The starting design is an antibody Fv that sits against a largely helical face of a transglutaminase-like domain-containing protein from Candidatus Peregrinibacteria. Every structure and outcome here is a computed prediction, untested by experiment.

Target: MSEQPTSSEMPLEFSALVQQFMRLPREKKLVAAYEFVRDIAYGNIGSRSAFDVLDAKKGTCSGKHALLKLLLQELGEEVQSWFAKHNFGKFPIHPWPSELAELQDKDIPDYHDFLKLKVGNEWVTVDAVFDKPLTALGFPALEWDGKTSMQLPIDASEIFPAEGEMEDHKKQLISGLPEEAQKKRKEFLTAMTAWLDANRSSKF

Starting design: VH: QVQLQQPGAEVVKPGASVRLSCKASGYVFKLYYMNWVKQRPGQGLEWIGNINPHLGLGNHNEKFKSKATLTADTSSSTAYMQLSSLTSDDSAVYYCARLDWGRGGLDYWGQGTTLTVSS VL: DVQMTQSPASLSVSVGETVTITCRASENINNYLAWYQQKQGKSPQLLVYAASNLAAGVPSRFSGSGSGTQYSLKINSLQSEDFGSYYCQHVGASTITFGSGTKLEIK

Co-folded model of the target and the binder:
Amino acid sequence: MSEQPTSSEMPLEFSALVQQFMRLPREKKLVAAYEFVRDIAYGNIGSRSAFDVLDAKKGTCSGKHALLKLLLQELGEEVQSWFAKHNFGKFPIHPWPSELAELQDKDIPDYHDFLKLKVGNEWVTVDAVFDKPLTALGFPALEWDGKTSMQLPIDASEIFPAEGEMEDHKKQLISGLPEEAQKKRKEFLTAMTAWLDANRSSKF
Amino acid sequence: QVQLQQPGAEVVKPGASVRLSCKASGYVFKLYYMNWVKQRPGQGLEWIGNINPHLGLGNHNEKFKSKATLTADTSSSTAYMQLSSLTSDDSAVYYCARLDWGRGGLDYWGQGTTLTVSS
Amino acid sequence: DVQMTQSPASLSVSVGETVTITCRASENINNYLAWYQQKQGKSPQLLVYAASNLAAGVPSRFSGSGSGTQYSLKINSLQSEDFGSYYCQHVGASTITFGSGTKLEIK
Repeated sequence: MSEQPTSSEMPLEFSALVQQFMRLPREKKLVAAYEFVRDIAYGNIGSRSAFDVLDAKKGTCSGKHALLKLLLQELGEEVQSWFAKHNFGKFPIHPWPSELAELQDKDIPDYHDFLKLKVGNEWVTVDAVFDKPLTALGFPALEWDGKTSMQLPIDASEIFPAEGEMEDHKKQLISGLPEEAQKKRKEFLTAMTAWLDANRSSKF
Repeated sequence: QVQLQQPGAEVVKPGASVRLSCKASGYVFKLYYMNWVKQRPGQGLEWIGNINPHLGLGNHNEKFKSKATLTADTSSSTAYMQLSSLTSDDSAVYYCARLDWGRGGLDYWGQGTTLTVSS
Repeated sequence: DVQMTQSPASLSVSVGETVTITCRASENINNYLAWYQQKQGKSPQLLVYAASNLAAGVPSRFSGSGSGTQYSLKINSLQSEDFGSYYCQHVGASTITFGSGTKLEIK
């Protein structure tokens, strides 16, 4: 059981966004919330905090999905945190950057965070990880219609729900990997972040 | 680097409408509220309103609710303010300014458009 | 809506003096207060945000303080480039309110 912050504990920006989304019909507000978080720049800021991501306008899958989960919950939706095990060596960027060639096709396990949202009687997959400008760098385009399941942008080998707090569970999952795998995972994240910083334009 | 570009001057006749523009660059336009501020000669700053460019929704100072219409075009990263039924009281400098909620303020400002309403 | 009362309306001071400008809010604004400097013929510039944090590039002779309904901007050892107008501002979730301004003039 997780605690939700009260409205008095929430940053002013978050409250303002919720108020704005609530002015829209349900389907439009879900897509609007999705697109807002999706287009936050993908990248590492050293935090998985939803509010740190909102402030920085930058985050990875964990932080971006923590923010989206809080937004959807404040909009009255039932949302679950989920993991997909995948291989960073098969990361879905095409073409692979030459700067990351030594990591391509290596066995680099990672756990991708995403959400499931209750829509009617079904739980649908929602994934907001990659911002739209990344398509110019070879990342997959992510679009959601507000009602049907998305296909995950990574090639998942295992999919399972988060237990307890997402950040704590992810930490346990990563620490459970072999030590060399943890090292390679960190190497990939560092190299990808550096490549993104060098190649991302300042455009939206 | 963040820039907000506004035309320097507009001259219009009483009773007309005008649309002022503010072209943004150097940041992800739709993720930040854009604000409009009025300053009459020798007077202080008055907040007119803002807009969430992602949603096309905004807030107004009640004083300006019927005077000013705020819109945004995310494809061109441009915010607009239309002022209607112009009178000499509308002669002023109009600024656009970006709201950064994390910094709690209007962190980047345009150079302002000087609007002159003259017969 | 929050009302901001800024004082004084003007000050005549000399270089080297210390200046304090105050803002009073009609209700608790939880440090959501910013200060701006506007030099003659220029756009305003953010000086202080969240009551006490200096914006990037602002000299340390500027400081903001206060809480609740009472806030102050202090300028230590005034420099010639500090003359101009100063505004406080409350940043609310749906509305923004400026103080009436303080004109800082050379004595």

Residues are numbered sequentially along each chain. In CDR-H2, VH His54, Leu55 and Leu57 cover target Gln20, Phe21, Arg23, Leu24, Ala32, Glu35 and Phe36. In CDR-H1, VH Lys30 pairs with target Asp39, while VH Leu31 lies against target Phe36, Ile40 and Lys57. VH Trp101 in CDR-H3 joins VL Tyr32 and Ala93 around target Leu12. Each mutant is compared with its parent, the best design so far.

Q: What does VL Ala93Leu do in CDR-L3?

A: The mutant underperforms in silico and is set aside. Alanine touches target Leu12, and leucine also reaches Ser15 and Ala16. The added contacts do not explain the loss, but they show that touching more of the target need not help.

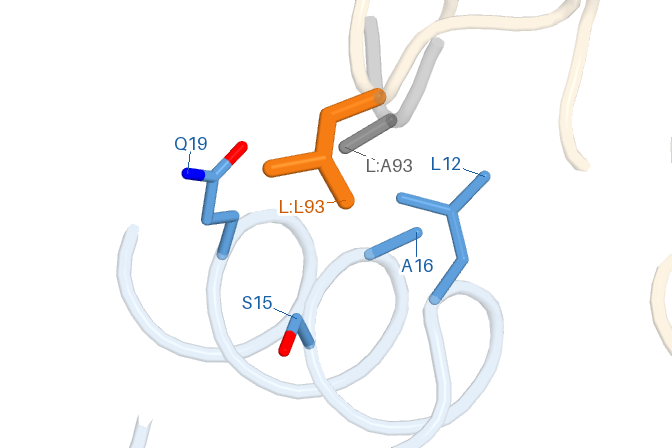
VL Ala93Leu beside target Leu12, Ser15, Ala16 and Gln19, with the old side chain gray, the new one orange and target residues blue. Here and below, any dashes link polar atoms that lie close in one sampled model; the text goes by what most predictions agree on, which may be fewer bonds.

Q: What happens with VH Leu31Asn and Leu57Lys together?

A: The modelled interface deteriorates sharply, so the parent stays. VH Leu31 rests on target Phe36, Ile40 and Lys57, and VH Leu57 on target Arg23 and Leu24. The mutant cannot be placed reliably, leaving its contacts unknown. Lost nonpolar packing, or a positive charge near target Arg23, may be responsible.

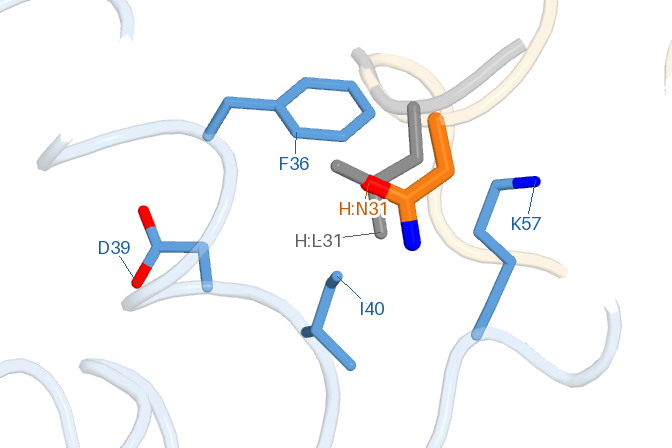
VH Leu31Asn overlaid on the parent's pose, near target Phe36, Asp39, Ile40 and Lys57.

Q: How do VH Leu55Ile and Gly58Ala fare in CDR-H2?

A: The modelled interface improves, and both are carried forward. Isoleucine keeps target Gln20 and Phe21 and adds Leu24, while VH His54 gains contact with target Phe21. Alanine preserves glycine's backbone hydrogen bond to target Arg23. Isoleucine's branching may suit this nonpolar patch, though the two mutations' effects cannot be separated here.

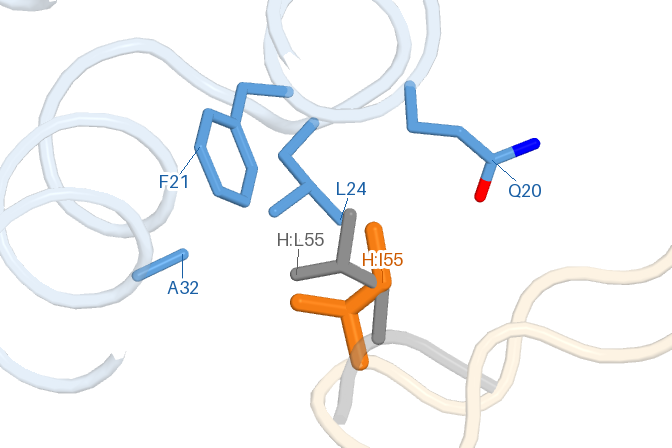
VH Leu55Ile with target Gln20, Phe21, Leu24 and Ala32.

Q: What about VH Leu31Ile with Leu57Glu?

A: This pair underperforms badly in silico and is dropped. In the parent, VH Leu31 meets target Phe36, Ile40 and Lys57, and VH Leu57 meets target Arg23. No trustworthy pose emerges for the mutant. Both charges tried at VH 57 accompany large losses, suggesting that leucine matters there, but VH 31 changes each time too.

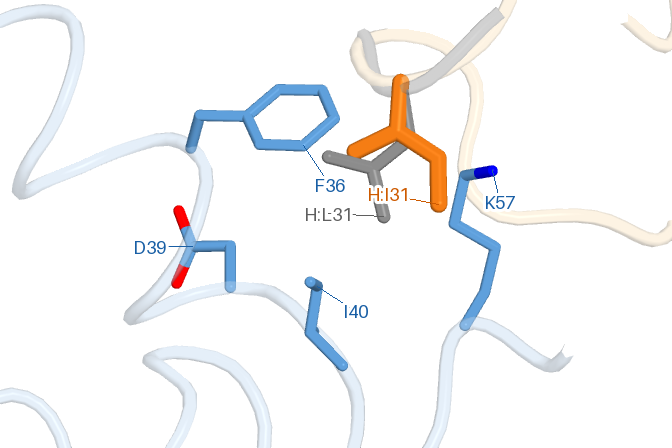
VH Leu31Ile superimposed on the parent's pose, beside target Phe36, Asp39, Ile40 and Lys57.

Q: How does CDR-H3 respond to VH Trp101Phe and Gly104Ala?

A: The mutant outperforms its parent in silico and replaces it. Phenylalanine covers target Leu12, Glu13 and Ala16 as tryptophan does, and VL Val91 now reaches target Leu12. Neither residue at VH 104 touches the target consistently. The smaller ring may let VL settle closer, or alanine may steady the loop.

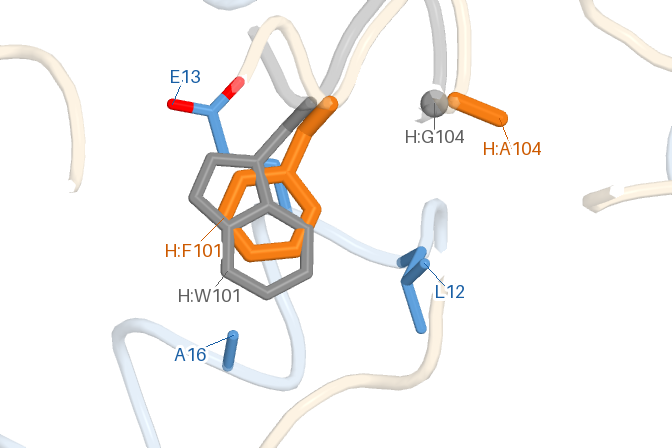
VH Trp101Phe and Gly104Ala with target Leu12, Glu13 and Ala16.

Q: What follows from VH Tyr33Phe in CDR-H1?

A: The modelled interface improves, making this the new parent. Both rings lie against target Gln20, so the contacts do not explain the gain. One possibility is that tyrosine's hydroxyl is partly buried without a good hydrogen-bond partner.

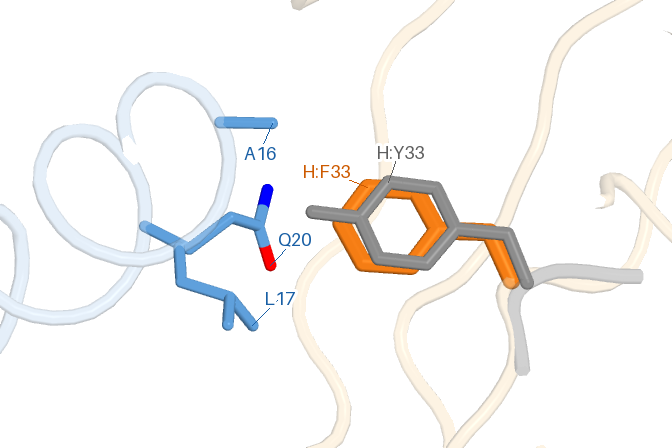
VH Tyr33Phe near target Ala16, Leu17 and Gln20.

Q: What is the effect of VH Lys30Val with Gly102Lys?

A: In silico, the mutant underperforms, and neither mutation is kept. Valine gives up the salt bridge to target Asp39, although it also removes a positive charge near target Arg38. In CDR-H3, glycine only grazes target Glu13 and Asp55, whereas the new lysine rests against Asp55. VH Asp100 no longer sits near that like charge, and new contacts form with target Ala16 and Gln20. The lost salt bridge plausibly outweighs these gains.

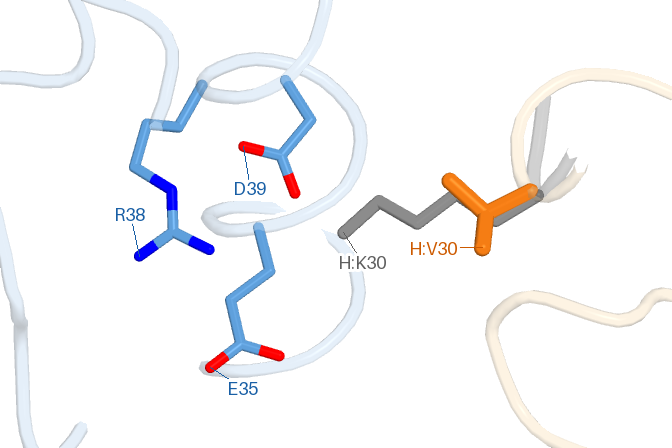
VH Lys30Val with target Glu35, Arg38 and Asp39.

Q: How does VL Tyr32Arg fare in CDR-L1?

A: The modelled interface holds about level, and the parent stays. Both side chains contact target Leu12, perhaps because arginine's long hydrocarbon stem can stand in for the ring.

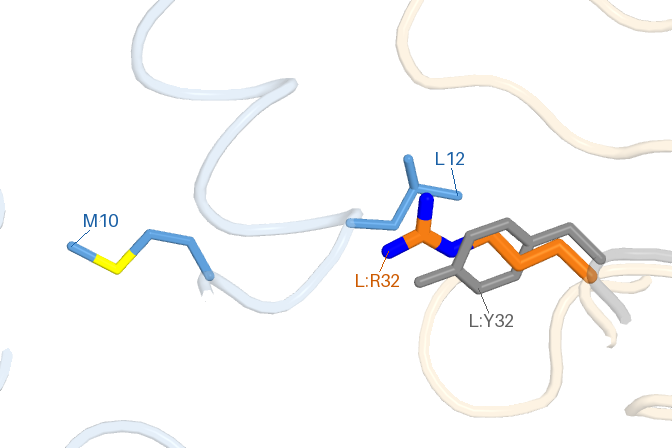
VL Tyr32Arg beside target Met10 and Leu12.

Q: What does VH Phe33Leu do?

A: It roughly matches the parent in silico, so phenylalanine remains. Leucine only brushes target Gln20, and VH His54 loses target Phe21. A ring therefore seems dispensable at VH 33, consistent with the earlier gain coming from removal of the hydroxyl.

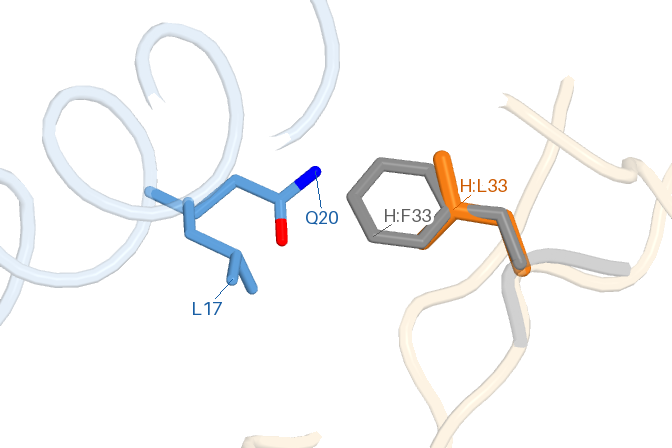
VH Phe33Leu with target Leu17 and Gln20.

Q: What comes of pairing VH Tyr32Trp with Ile55Val?

A: The modelled interface fares about the same, and the parent is retained. Either aromatic residue at VH 32 leans on target Lys57. Valine keeps target Phe21 and Leu24 but releases Gln20, which VH Asn52 and Leu57 now lie against. These neighbours may compensate for the shorter side chain.

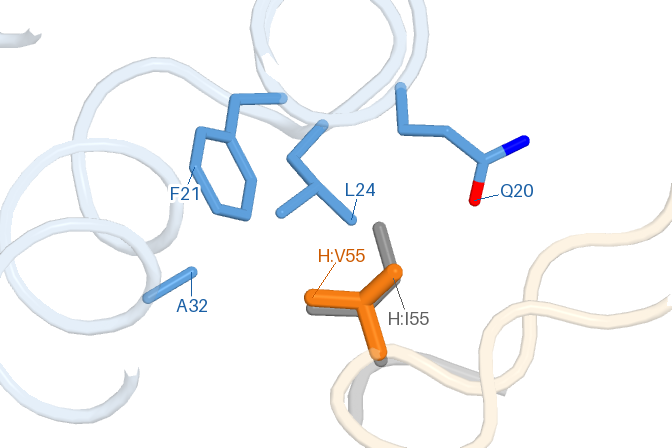
VH Ile55Val among target Gln20, Phe21, Leu24 and Ala32.

Q: And VH Phe33Tyr with Phe101Val?

A: The mutant underperforms by a wide margin in silico and is discarded. Tyrosine still meets target Gln20, while valine keeps target Leu12 and Glu13 but loses Ala16. New hydrogen bonds reach target Leu12 and Glu13, yet VH Asp100 comes close to the similarly charged Glu13. Restoring tyrosine undoes an earlier gain, and thinner packing and repulsion probably add to the cost.

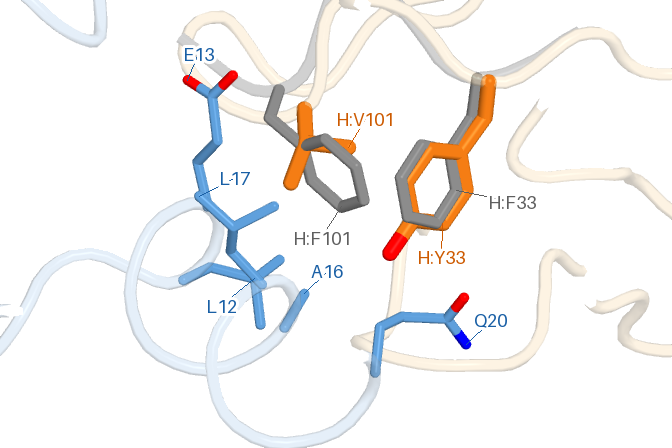
VH Phe101Val and Phe33Tyr with target Leu12, Glu13, Ala16, Leu17 and Gln20.

Q: Where do VH Leu31Gln and Ala58Gly lead?

A: They leave the design about even in silico and are not adopted. Glutamine keeps target Lys57 and trades packing against Phe36 and Ile40 for a hydrogen bond to the Asp39 backbone. Nearby, VH Tyr32 and His54 lose some packing, and VH Lys30 no longer crowds target Arg38. Glycine retains the backbone bond to target Arg23. Apparently VH 31 can be polar, and alanine at VH 58 is not essential.

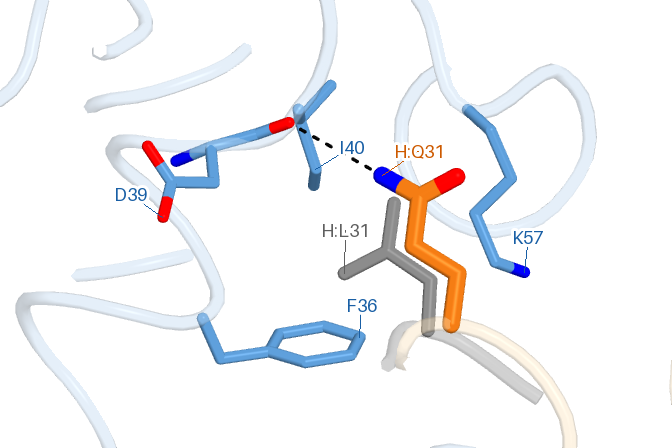
VH Leu31Gln beside target Phe36, Asp39, Ile40 and Lys57.

Q: What happens when VH His54Tyr joins VL Ala93Gln?

A: The modelled interface deteriorates greatly, and the parent stands. Histidine touches target Phe21 and hydrogen-bonds to the backbone of Ala32 and Phe36. Tyrosine loses the Phe21 contact and the Ala32 bond, while gaining bonds to target Glu35. Glutamine adds target Ser15 to alanine's contact with Ala16. The larger ring may fit poorly, but enlarging VL 93 is also unfavorable in the leucine mutant, so either mutation could contribute.

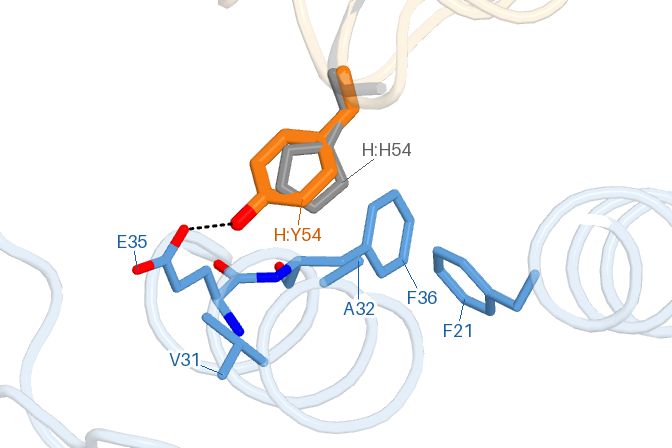
VH His54Tyr with target Phe21, Val31, Ala32, Glu35 and Phe36.

Q: How do VH Val28Lys and Ile55Asn fare?

A: The pair underperforms severely in silico and is rejected. In the parent, VH Val28 in CDR-H1 scarcely reaches target Asp39, while VH Ile55 nestles against target Gln20, Phe21 and Leu24. The mutant's placement is too uncertain to give contacts. A polar amide on that nonpolar patch is a likely cause, though the lysine may share responsibility.

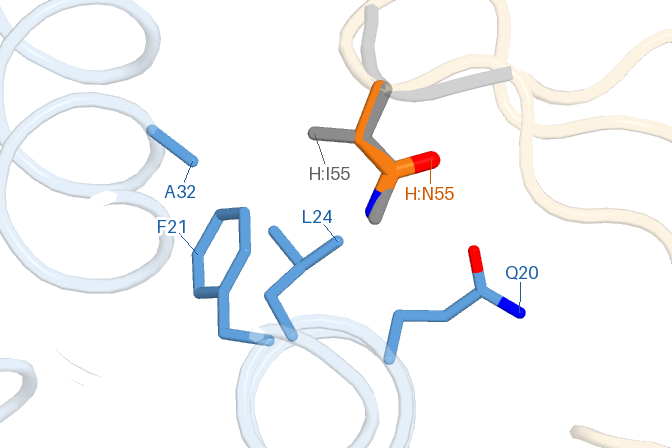
VH Ile55Asn overlaid on the parent's pose, near target Gln20, Phe21, Leu24 and Ala32.

The best design overall carries VH Tyr33Phe, Leu55Ile, Gly58Ala, Trp101Phe and Gly104Ala, with VL unchanged. It far outperforms the start in silico, and its interface is confidently predicted.

Final design: VH: QVQLQQPGAEVVKPGASVRLSCKASGYVFKLYFMNWVKQRPGQGLEWIGNINPHIGLANHNEKFKSKATLTADTSSSTAYMQLSSLTSDDSAVYYCARLDFGRAGLDYWGQGTTLTVSS VL: DVQMTQSPASLSVSVGETVTITCRASENINNYLAWYQQKQGKSPQLLVYAASNLAAGVPSRFSGSGSGTQYSLKINSLQSEDFGSYYCQHVGASTITFGSGTKLEIK

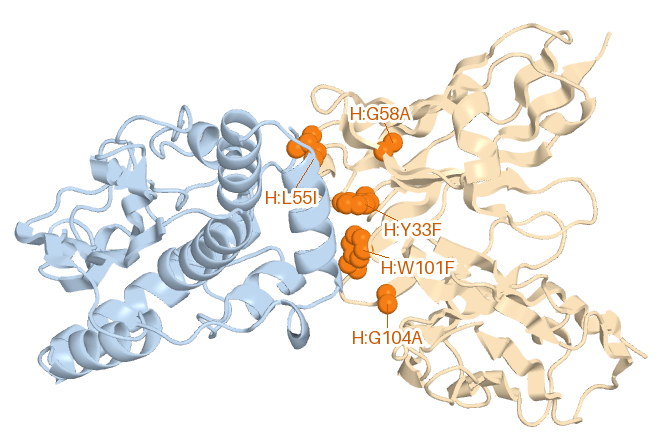
The whole final complex, with the target pale blue, the binder pale orange and side chains that differ from the start as orange spheres.

Against this target, the predictions favor an interface carried mainly by VH, with moderately sized nonpolar side chains: isoleucine or perhaps valine at VH 55 against target Phe21 and Leu24, phenylalanine or leucine at VH 33 beside target Gln20, and phenylalanine at VH 101 over target Leu12 and Ala16. They also favor keeping VH His54 for its bonds to the target backbone, VH Lys30 for its salt bridge to target Asp39, and VH Leu57 beside target Arg23, which the VH 58 backbone and VH Asn59 hold by hydrogen bonds. VH 31, VH 32 and VL 32 appear to allow some variation.

The predictions argue against tyrosine at VH 33 and bulk at VL 93. Less certainly, since the evidence comes from paired mutations, they also disfavor a charge at VH 57, a polar residue at VH 55, a larger ring at VH 54 and a small side chain at VH 101.